# Fitting a helical minibinder to a strand-and-loop surface of a RES domain protein

A surface that mixes nonpolar side chains, exposed backbone and charges of both signs makes competing demands on a binder, which must cover the hydrophobic groups without leaving buried polar ones unpaired. The target, a RES domain-containing protein from Alphaproteobacteria, presents such a site, formed mostly by strands and loops.

Target sequence: MTFDAAILRELAVGIDVPGYLRIIEARRRATPMGVGHGKTRFSSATNAFTVLYAAQDLPTAIAEKVIRDRFQGKQARVLLGADLDELVVTNLIALKPLKLLDLRTSGASRLGVPTDAIRGRAQKAGRRFSQQLYDATDFDGVVYMSRITNAECVAIYDRAAEVKLDPRCPVEDLTRLADLIPALTSLNVQLRH

Starting minibinder, 63 residues: MEFLREGERLYEEFKRRSKDELVKQGLERLLEIRENGESSMSEEQFLRQIKEGIKRSDERERQ

Modelled complex:
Amino acid sequence: MTFDAAILRELAVGIDVPGYLRIIEARRRATPMGVGHGKTRFSSATNAFTVLYAAQDLPTAIAEKVIRDRFQGKQARVLLGADLDELVVTNLIALKPLKLLDLRTSGASRLGVPTDAIRGRAQKAGRRFSQQLYDATDFDGVVYMSRITNAECVAIYDRAAEVKLDPRCPVEDLTRLADLIPALTSLNVQLRH
Amino acid sequence: MEFLREGERLYEEFKRRSKDELVKQGLERLLEIRENGESSMSEEQFLRQIKEGIKRSDERERQ
Repeated sequence: MTFDAAILRELAVGIDVPGYLRIIEARRRATPMGVGHGKTRFSSATNAFTVLYAAQDLPTAIAEKVIRDRFQGKQARVLLGADLDELVVTNLIALKPLKLLDLRTSGASRLGVPTDAIRGRAQKAGRRFSQQLYDATDFDGVVYMSRITNAECVAIYDRAAEVKLDPRCPVEDLTRLADLIPALTSLNVQLRH
Repeated sequence: MEFLREGERLYEEFKRRSKDELVKQGLERLLEIRENGESSMSEEQFLRQIKEGIKRSDERERQ
């Protein structure tokens, strides 16, 4: 796929990242911006790069990291304390401006990218799109809407995260945040021990 | 200079009133980065980031 350069320029947004939240495993608290290879919507189709994910708010960060698809088709929406015990939360802090491709609302459609690449359950189309974007442009990543909460998320490529994000952002235990219970309540999720 | 003082003033006011410890820590780190010259961002860019962090935190607290 070849991207229209004029449309790419129109969809380029500078995103200020303070306030975007990232949840990671506590064993990685010393390196909160570290990312391993994985199979996610915007990850490399060829394991050529890694992607850092963050969310607009705490409910969305929990939905994207912890909940994902686990409650699909279920009446009971219960998390166990053990599901949260080893997670920490950080804010992203930018050392340099980020240039992200705006995939909120109409962005994918304007590029001729199928909507299911961005919001579909199957993630292979998203990985193909992301690989093409990474290879053909200098974008730092994408801003998009969570499939679960419809709040904003960012997916930031390693080439940008390594030089543009503060690697020493403070972290807090997820279970110690005052906002945890309100966030779970907004997701209609009960916490059990 | 004016942007730097504005950013510090906005943070100090936010620090006194907010219960969002995670964002407070992040904004303190941002100010430390500026003070230590750890970034190429302009003073205006730093101010914009401080304002955005405060805005996002305040929006979450109102919900």

In the starting model, binder helix 2 lies against target V89, I93, D166 and P170, the following loop runs past target L95 and K96, and helix 3 meets the target loop from D16 to Y20. All structures and outcomes here are computational predictions, untested by experiment. Each variant is made from, and compared with, the best design so far.

(1) The first variant is S40W/R56I. Binder S40 only grazes target L95 and K96, whereas R56, in helix 3, hydrogen-bonds to target Y20 and the P18 backbone and rests against G19 and Y20. Predicted binding is reduced, and the starting design stays. The model finds no reliable placement for the variant. Isoleucine cannot replace the arginine's hydrogen bonds, but the bulky tryptophan could also be responsible.

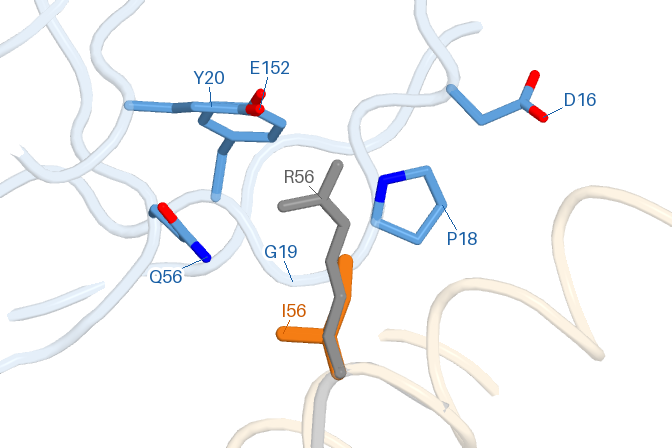
R56I near target P18, G19 and Y20, with the old side chain in gray, the new one in orange and target residues in blue. These views use one predicted model apiece and draw its polar contacts as dashes; a bond that most other predictions lack is treated as absent in the text.

(2) G26A adds a methyl group to helix 2, where the glycine makes only marginal contact with target I93. Predicted affinity increases, and the mutation is kept. A26 sits against target N91 and I93, and binder R29 also reaches I93, although binder R56 loses its hydrogen bond to target Y20. The methyl probably fills a small gap, and alanine may also steady the helix.

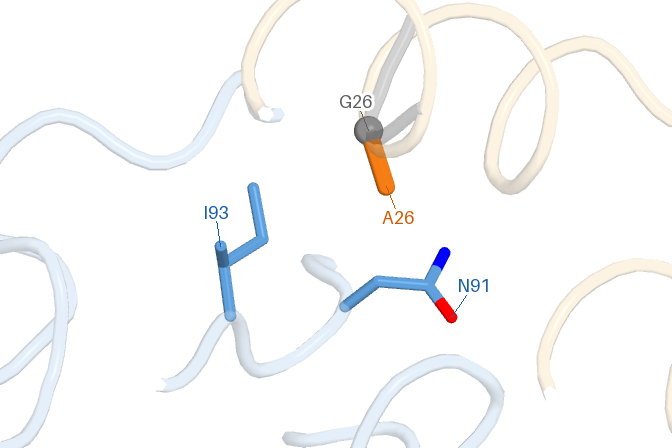
G26A beside target N91 and I93.

(3) G53M replaces a helix 3 glycine that just brushes target P18. Computed binding goes up, so M53 joins A26. The methionine lies near target P18, G19, N91, L92 and I93 but touches them only lightly, and direct contacts explain little. Better helix propensity or loose filling of the space between loop and strand may contribute.

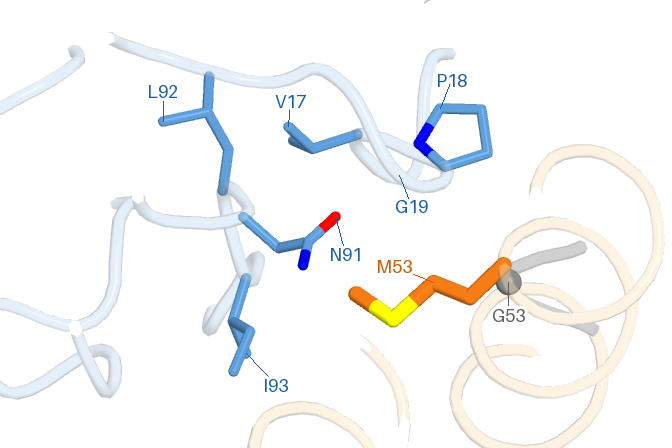
G53M with target P18, G19, N91, L92 and I93.

(4) R29F puts an aromatic ring in helix 2. The arginine lies against target I93, R168 and P170 and forms a salt bridge with D166, despite the like charge of R168. Predicted binding is greatly reduced, and R29 stays. No dependable bound arrangement emerges. Phenylalanine offers nonpolar surface, but it has no charge to pair with D166 and may be too rigid to follow the arginine's path.

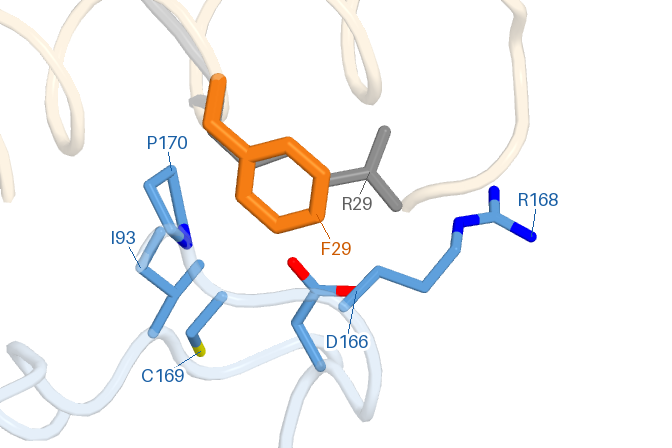
R29F among target I93, D166, R168 and P170.

(5) Q49A shortens a helix 3 glutamine that contacts target D16 and A94 and hydrogen-bonds to the A94 backbone. By the model, the variant is less likely to bind, and it is set aside. A49 only skims target P18, while binder L30 and M41 lose contact with target I93 and D16, respectively. The glutamine's reach and amide group appear to help seat this part of the binder.

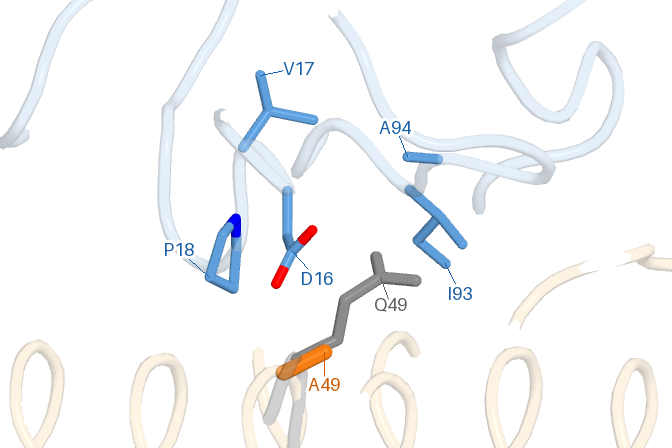
Q49A near target D16, P18 and A94.

(6) R29Y exchanges the arginine that pairs with target D166 for a ring bearing a hydroxyl. Computed binding goes down sharply, and the mutation is dropped. The binder has no well-defined position on the target. Although tyrosine can donate a hydrogen bond, that seems a poor substitute for a flexible, positively charged side chain.

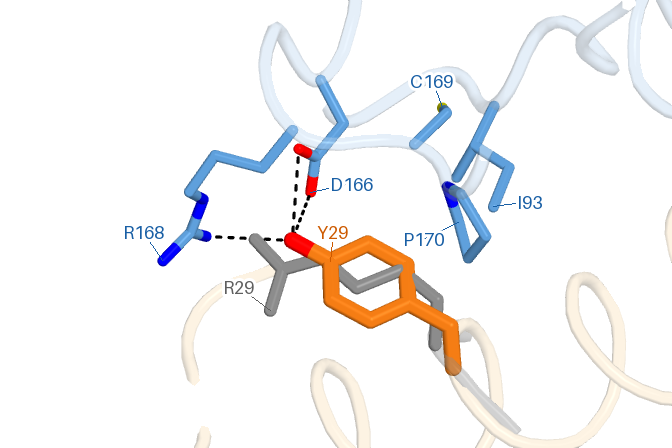
R29Y with target I93, D166, R168 and P170.

(7) R29E reverses the charge of the same arginine, which lies close to both target D166 and R168. The mutation is expected to reduce affinity severely and is not kept. Again the model cannot place the binder with confidence. Glutamate might in principle pair with R168, but the result suggests that replacing attraction to D166 with repulsion matters more.

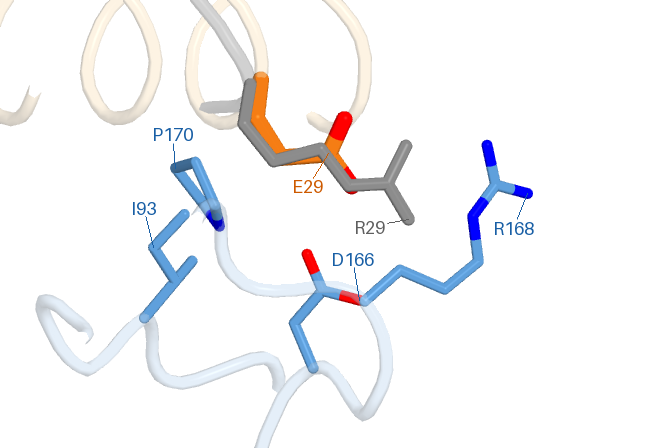
R29E near target D166 and R168, with I93 and P170.

(8) Q25M/L30V alters helix 2 where Q25 touches target P170 and L30 touches target I93. Predicted affinity decreases steeply, and neither mutation is retained. There is no trustworthy complex from which to read new contacts. Valine is shorter than leucine and less suited to a helix, while methionine lacks the glutamine's polar amide, so either mutation could be at fault.

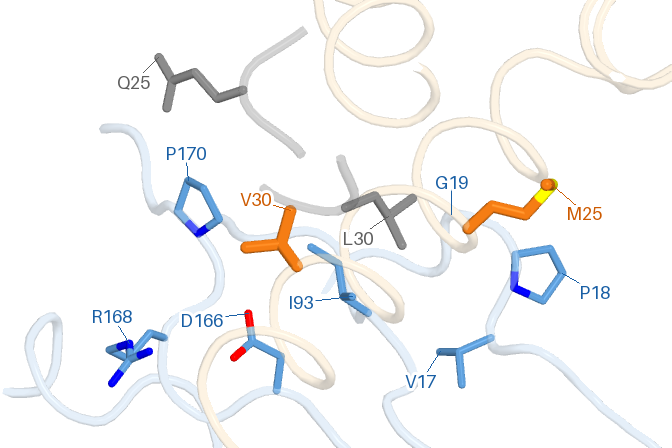
Q25M/L30V with target P18, I93, D166 and P170.

(9) A26K places a long, charged side chain where the alanine meets target N91. This variant is far less likely to bind, by the model, so A26 remains. No convincing binding mode is found. A space that suits a methyl group probably cannot hold lysine, whose charge would also be costly to bury.

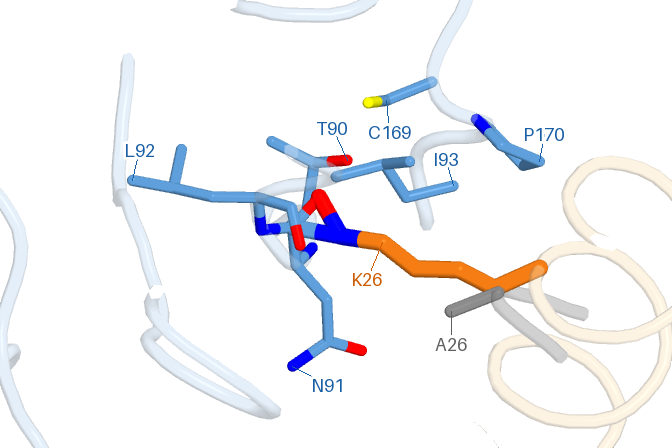
A26K beside target N91, I93 and P170.

(10) R29K keeps the positive charge of the residue that bridges to target D166 and touches I93, R168 and P170. Predicted binding is reduced, and arginine is retained. K29 still contacts target I93 and P170, but the D166 salt bridge is gone, as is one between binder E38 and target R168. Charge alone seems insufficient, with the longer reach and broad guanidinium group of arginine probably needed to engage D166.

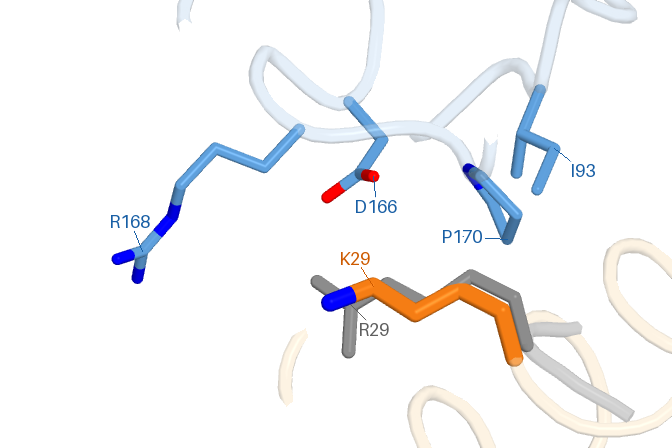
R29K among target I93, D166, R168 and P170.

(11) E52S/M53Y changes neighbours in helix 3. E52 rests on target P18, and M53 loosely borders target P18, G19 and N91 to I93. Predicted binding is essentially unchanged, and the best design so far stands. S52 contacts target V17, while Y53 lies against V17, G19 and N91 and hydrogen-bonds to the L92 backbone. Binder Q49 loses its packing against target A94, so gains and losses may cancel.

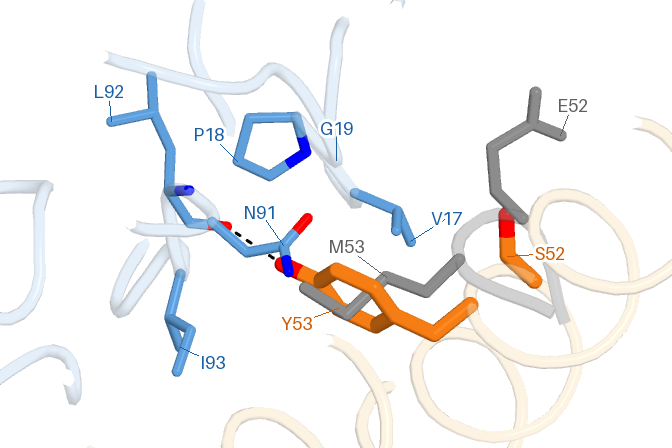
E52S/M53Y with target V17, P18, G19, N91 and L92.

(12) L22V/M41I introduces β-branched side chains. L22, in helix 2, touches target V89 and T90, and the loop residue M41 spans target D16, A94, L95 and K96. Computed binding goes down, and the pair is discarded. V22 keeps its partners and adds target E172 and L177, but I41 retains only L95 and K96. The shorter reach at position 41 is a plausible cause, though the two mutations are not tested apart.

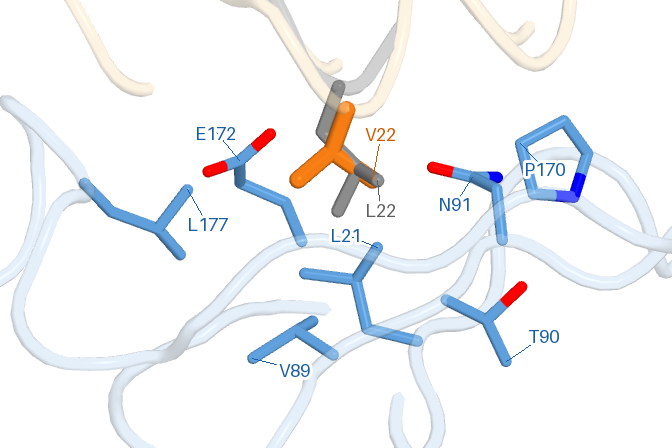
L22V near target V89, T90, E172 and L177.

(13) V23Q/Q45I involves the rim of the interface, where V23 in helix 2 scarcely meets target N91 and Q45 in helix 3 grazes target D16 and P97. Predicted affinity stays about level, and neither mutation is carried forward. Q23 hydrogen-bonds to N91, and I45 remains peripheral. Binder S40 gains a backbone hydrogen bond with target L95, but binder L30 and Q49 lose their hold on target I93 and A94, perhaps offsetting the new bonds.

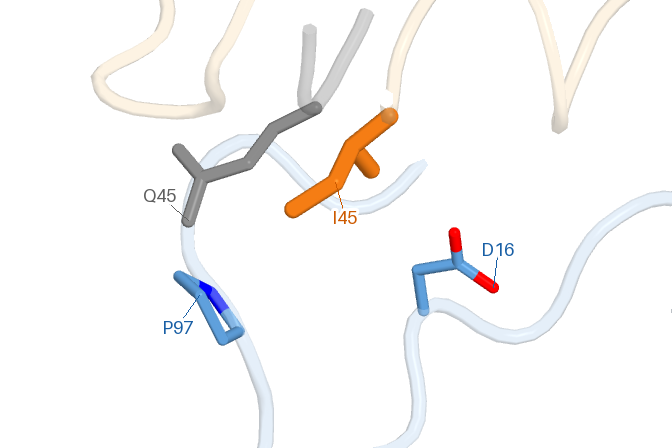
Q45I with target D16 and P97.

(14) V23G/R56K removes the valine at the edge of target N91 and shortens the arginine that touches target G19 and hydrogen-bonds to the P18 backbone. Predicted binding is improved, making this the best design so far. G23 remains marginal, and K56 lies against target G19 and Y20 without the hydrogen bond. Binder L22 now reaches target N91, P170 and V171. Helix 2 may settle more closely, although neither mutation can be credited alone.

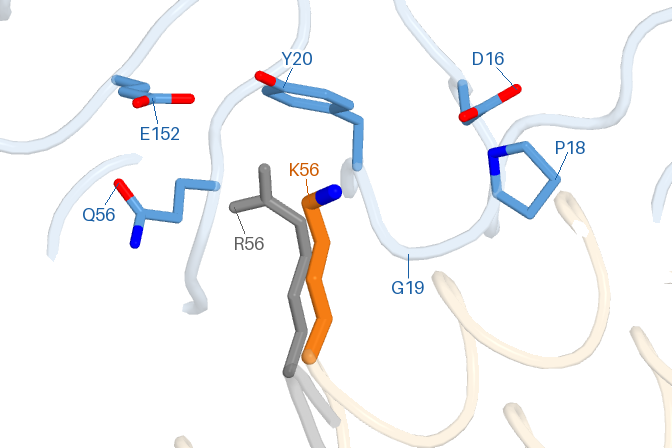
R56K beside target P18, G19 and Y20.

(15) E52I substitutes a hydrophobic residue for the helix 3 glutamate that touches target D16. Predicted affinity decreases, so E52 stays. I52 contacts target D16 and P18, but binder L22, L30 and K56 lose contact with target N91, P18 and Y20, respectively. The branched side chain may shift the binder enough to outweigh its local gain.

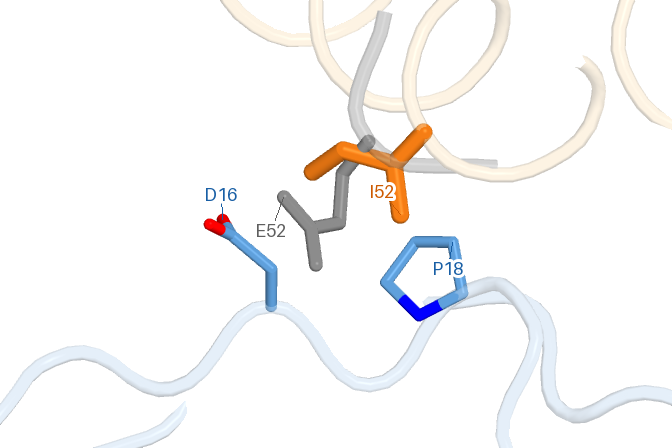
E52I near target D16 and P18.

(16) I33A/K56R trims a helix 2 isoleucine lying against target L95 and D166, and restores arginine where the lysine touches target G19 and Y20. The pair is expected to enhance affinity and is adopted. A33 only brushes L95, while R56 keeps the lysine's partners and hydrogen-bonds to the backbone of target D16 and P18. Binder S40 also gains a backbone hydrogen bond with target L95. Both the arginine's bonds and a closer approach of the loop may contribute.

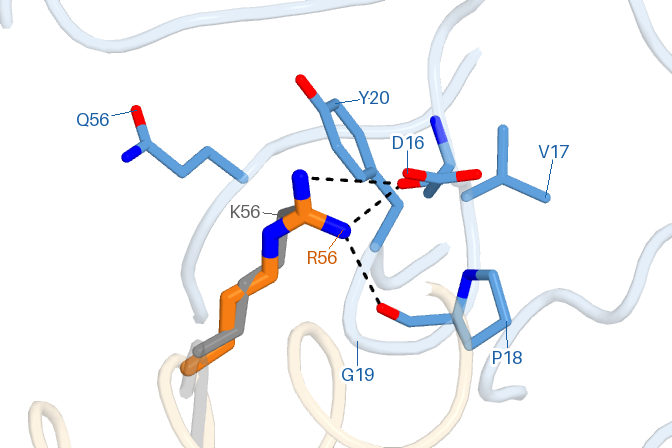
K56R with target D16, P18, G19 and Y20.

(17) M53W enlarges the methionine, which now rests against target P18 and G19. Computed binding goes down markedly, and M53 is kept. W53 touches these residues as well as target N91, L92 and I93, but binder L22, A26 and E52 lose contact with target N91, P170 and D16, respectively. The contacts do not fully explain so large a drop. The rigid indole may exceed a space that accepts methionine and, alongside E52S, tyrosine.

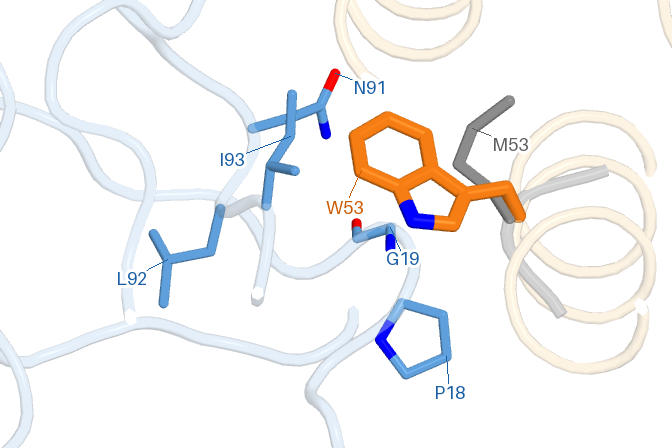
M53W among target P18, G19, N91, L92 and I93.

(18) A26M/R29K changes both the alanine tucked against target N91 and P170 and the arginine paired with target D166. Predicted binding is strongly reduced, and the variant is rejected. The model yields no reliable complex. R29K alone carries a smaller penalty in an earlier design, which suggests that crowding by M26 adds to the loss.

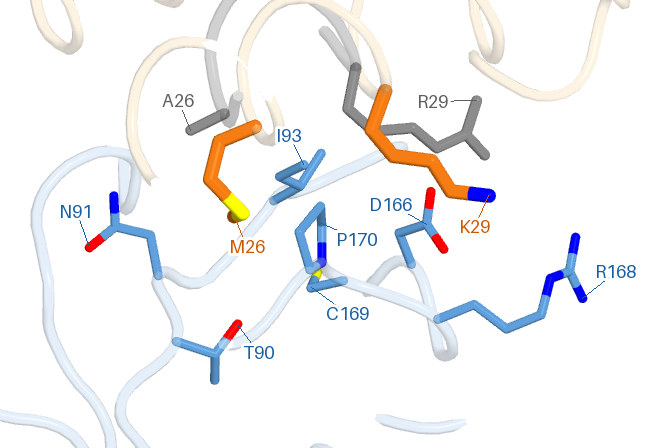
A26M/R29K with target N91, I93, D166 and P170.

The best design overall is variant 16, which differs from the start by V23G/G26A/I33A/G53M, position 56 having returned to arginine. Its predicted binding is greatly improved over the starting design, and its interface is modelled with confidence.

Final sequence: MEFLREGERLYEEFKRRSKDELGKQALERLLEARENGESSMSEEQFLRQIKEMIKRSDERERQ

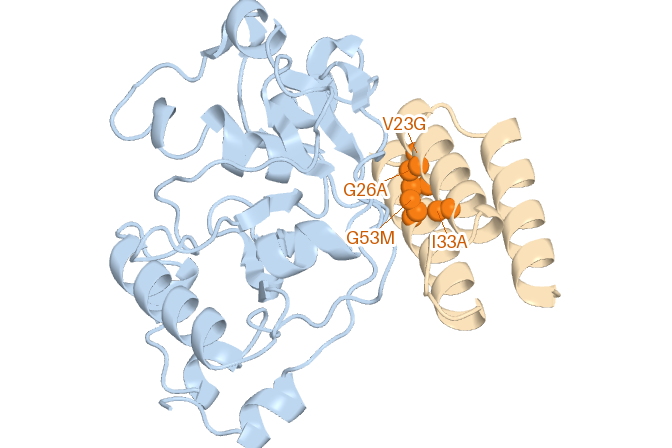
The final complex, with the target in pale blue, the binder in pale orange and side chains that differ from the start as orange spheres.

Against this target, the predictions most clearly favor arginine at binder position 29, lying along target I93 and paired with D166. Aromatic and acidic replacements are heavily penalized, and even lysine falls short. Position 26, facing target N91 and P170, favors alanine over both glycine and the long side chains tried. Nearby, binder L22 and L30 provide nonpolar cover for target V89, P170 and I93, though their mutations are tested only in pairs.

In the binder loop, the favored model has S39 and S40 hydrogen-bonded to the backbone of target L95, and a flexible M41 extending across target A94 to P97. On helix 3, the predictions prefer glutamine to alanine at 49, glutamate to isoleucine at 52, and methionine to glycine or tryptophan at 53. Binder R56 and R60 supply hydrogen bonds to the exposed backbone around target P18, while binder R48, R60 and E32 pair with target D16, D179 and R168, respectively. Small residues at binder positions 23 and 33 are favored together, with their separate effects unknown.

The changes to avoid, by the model, are loss of the arginine facing target D166, bulk at position 26, an oversized ring at 53, and mutations that gain local contacts while loosening the fit elsewhere.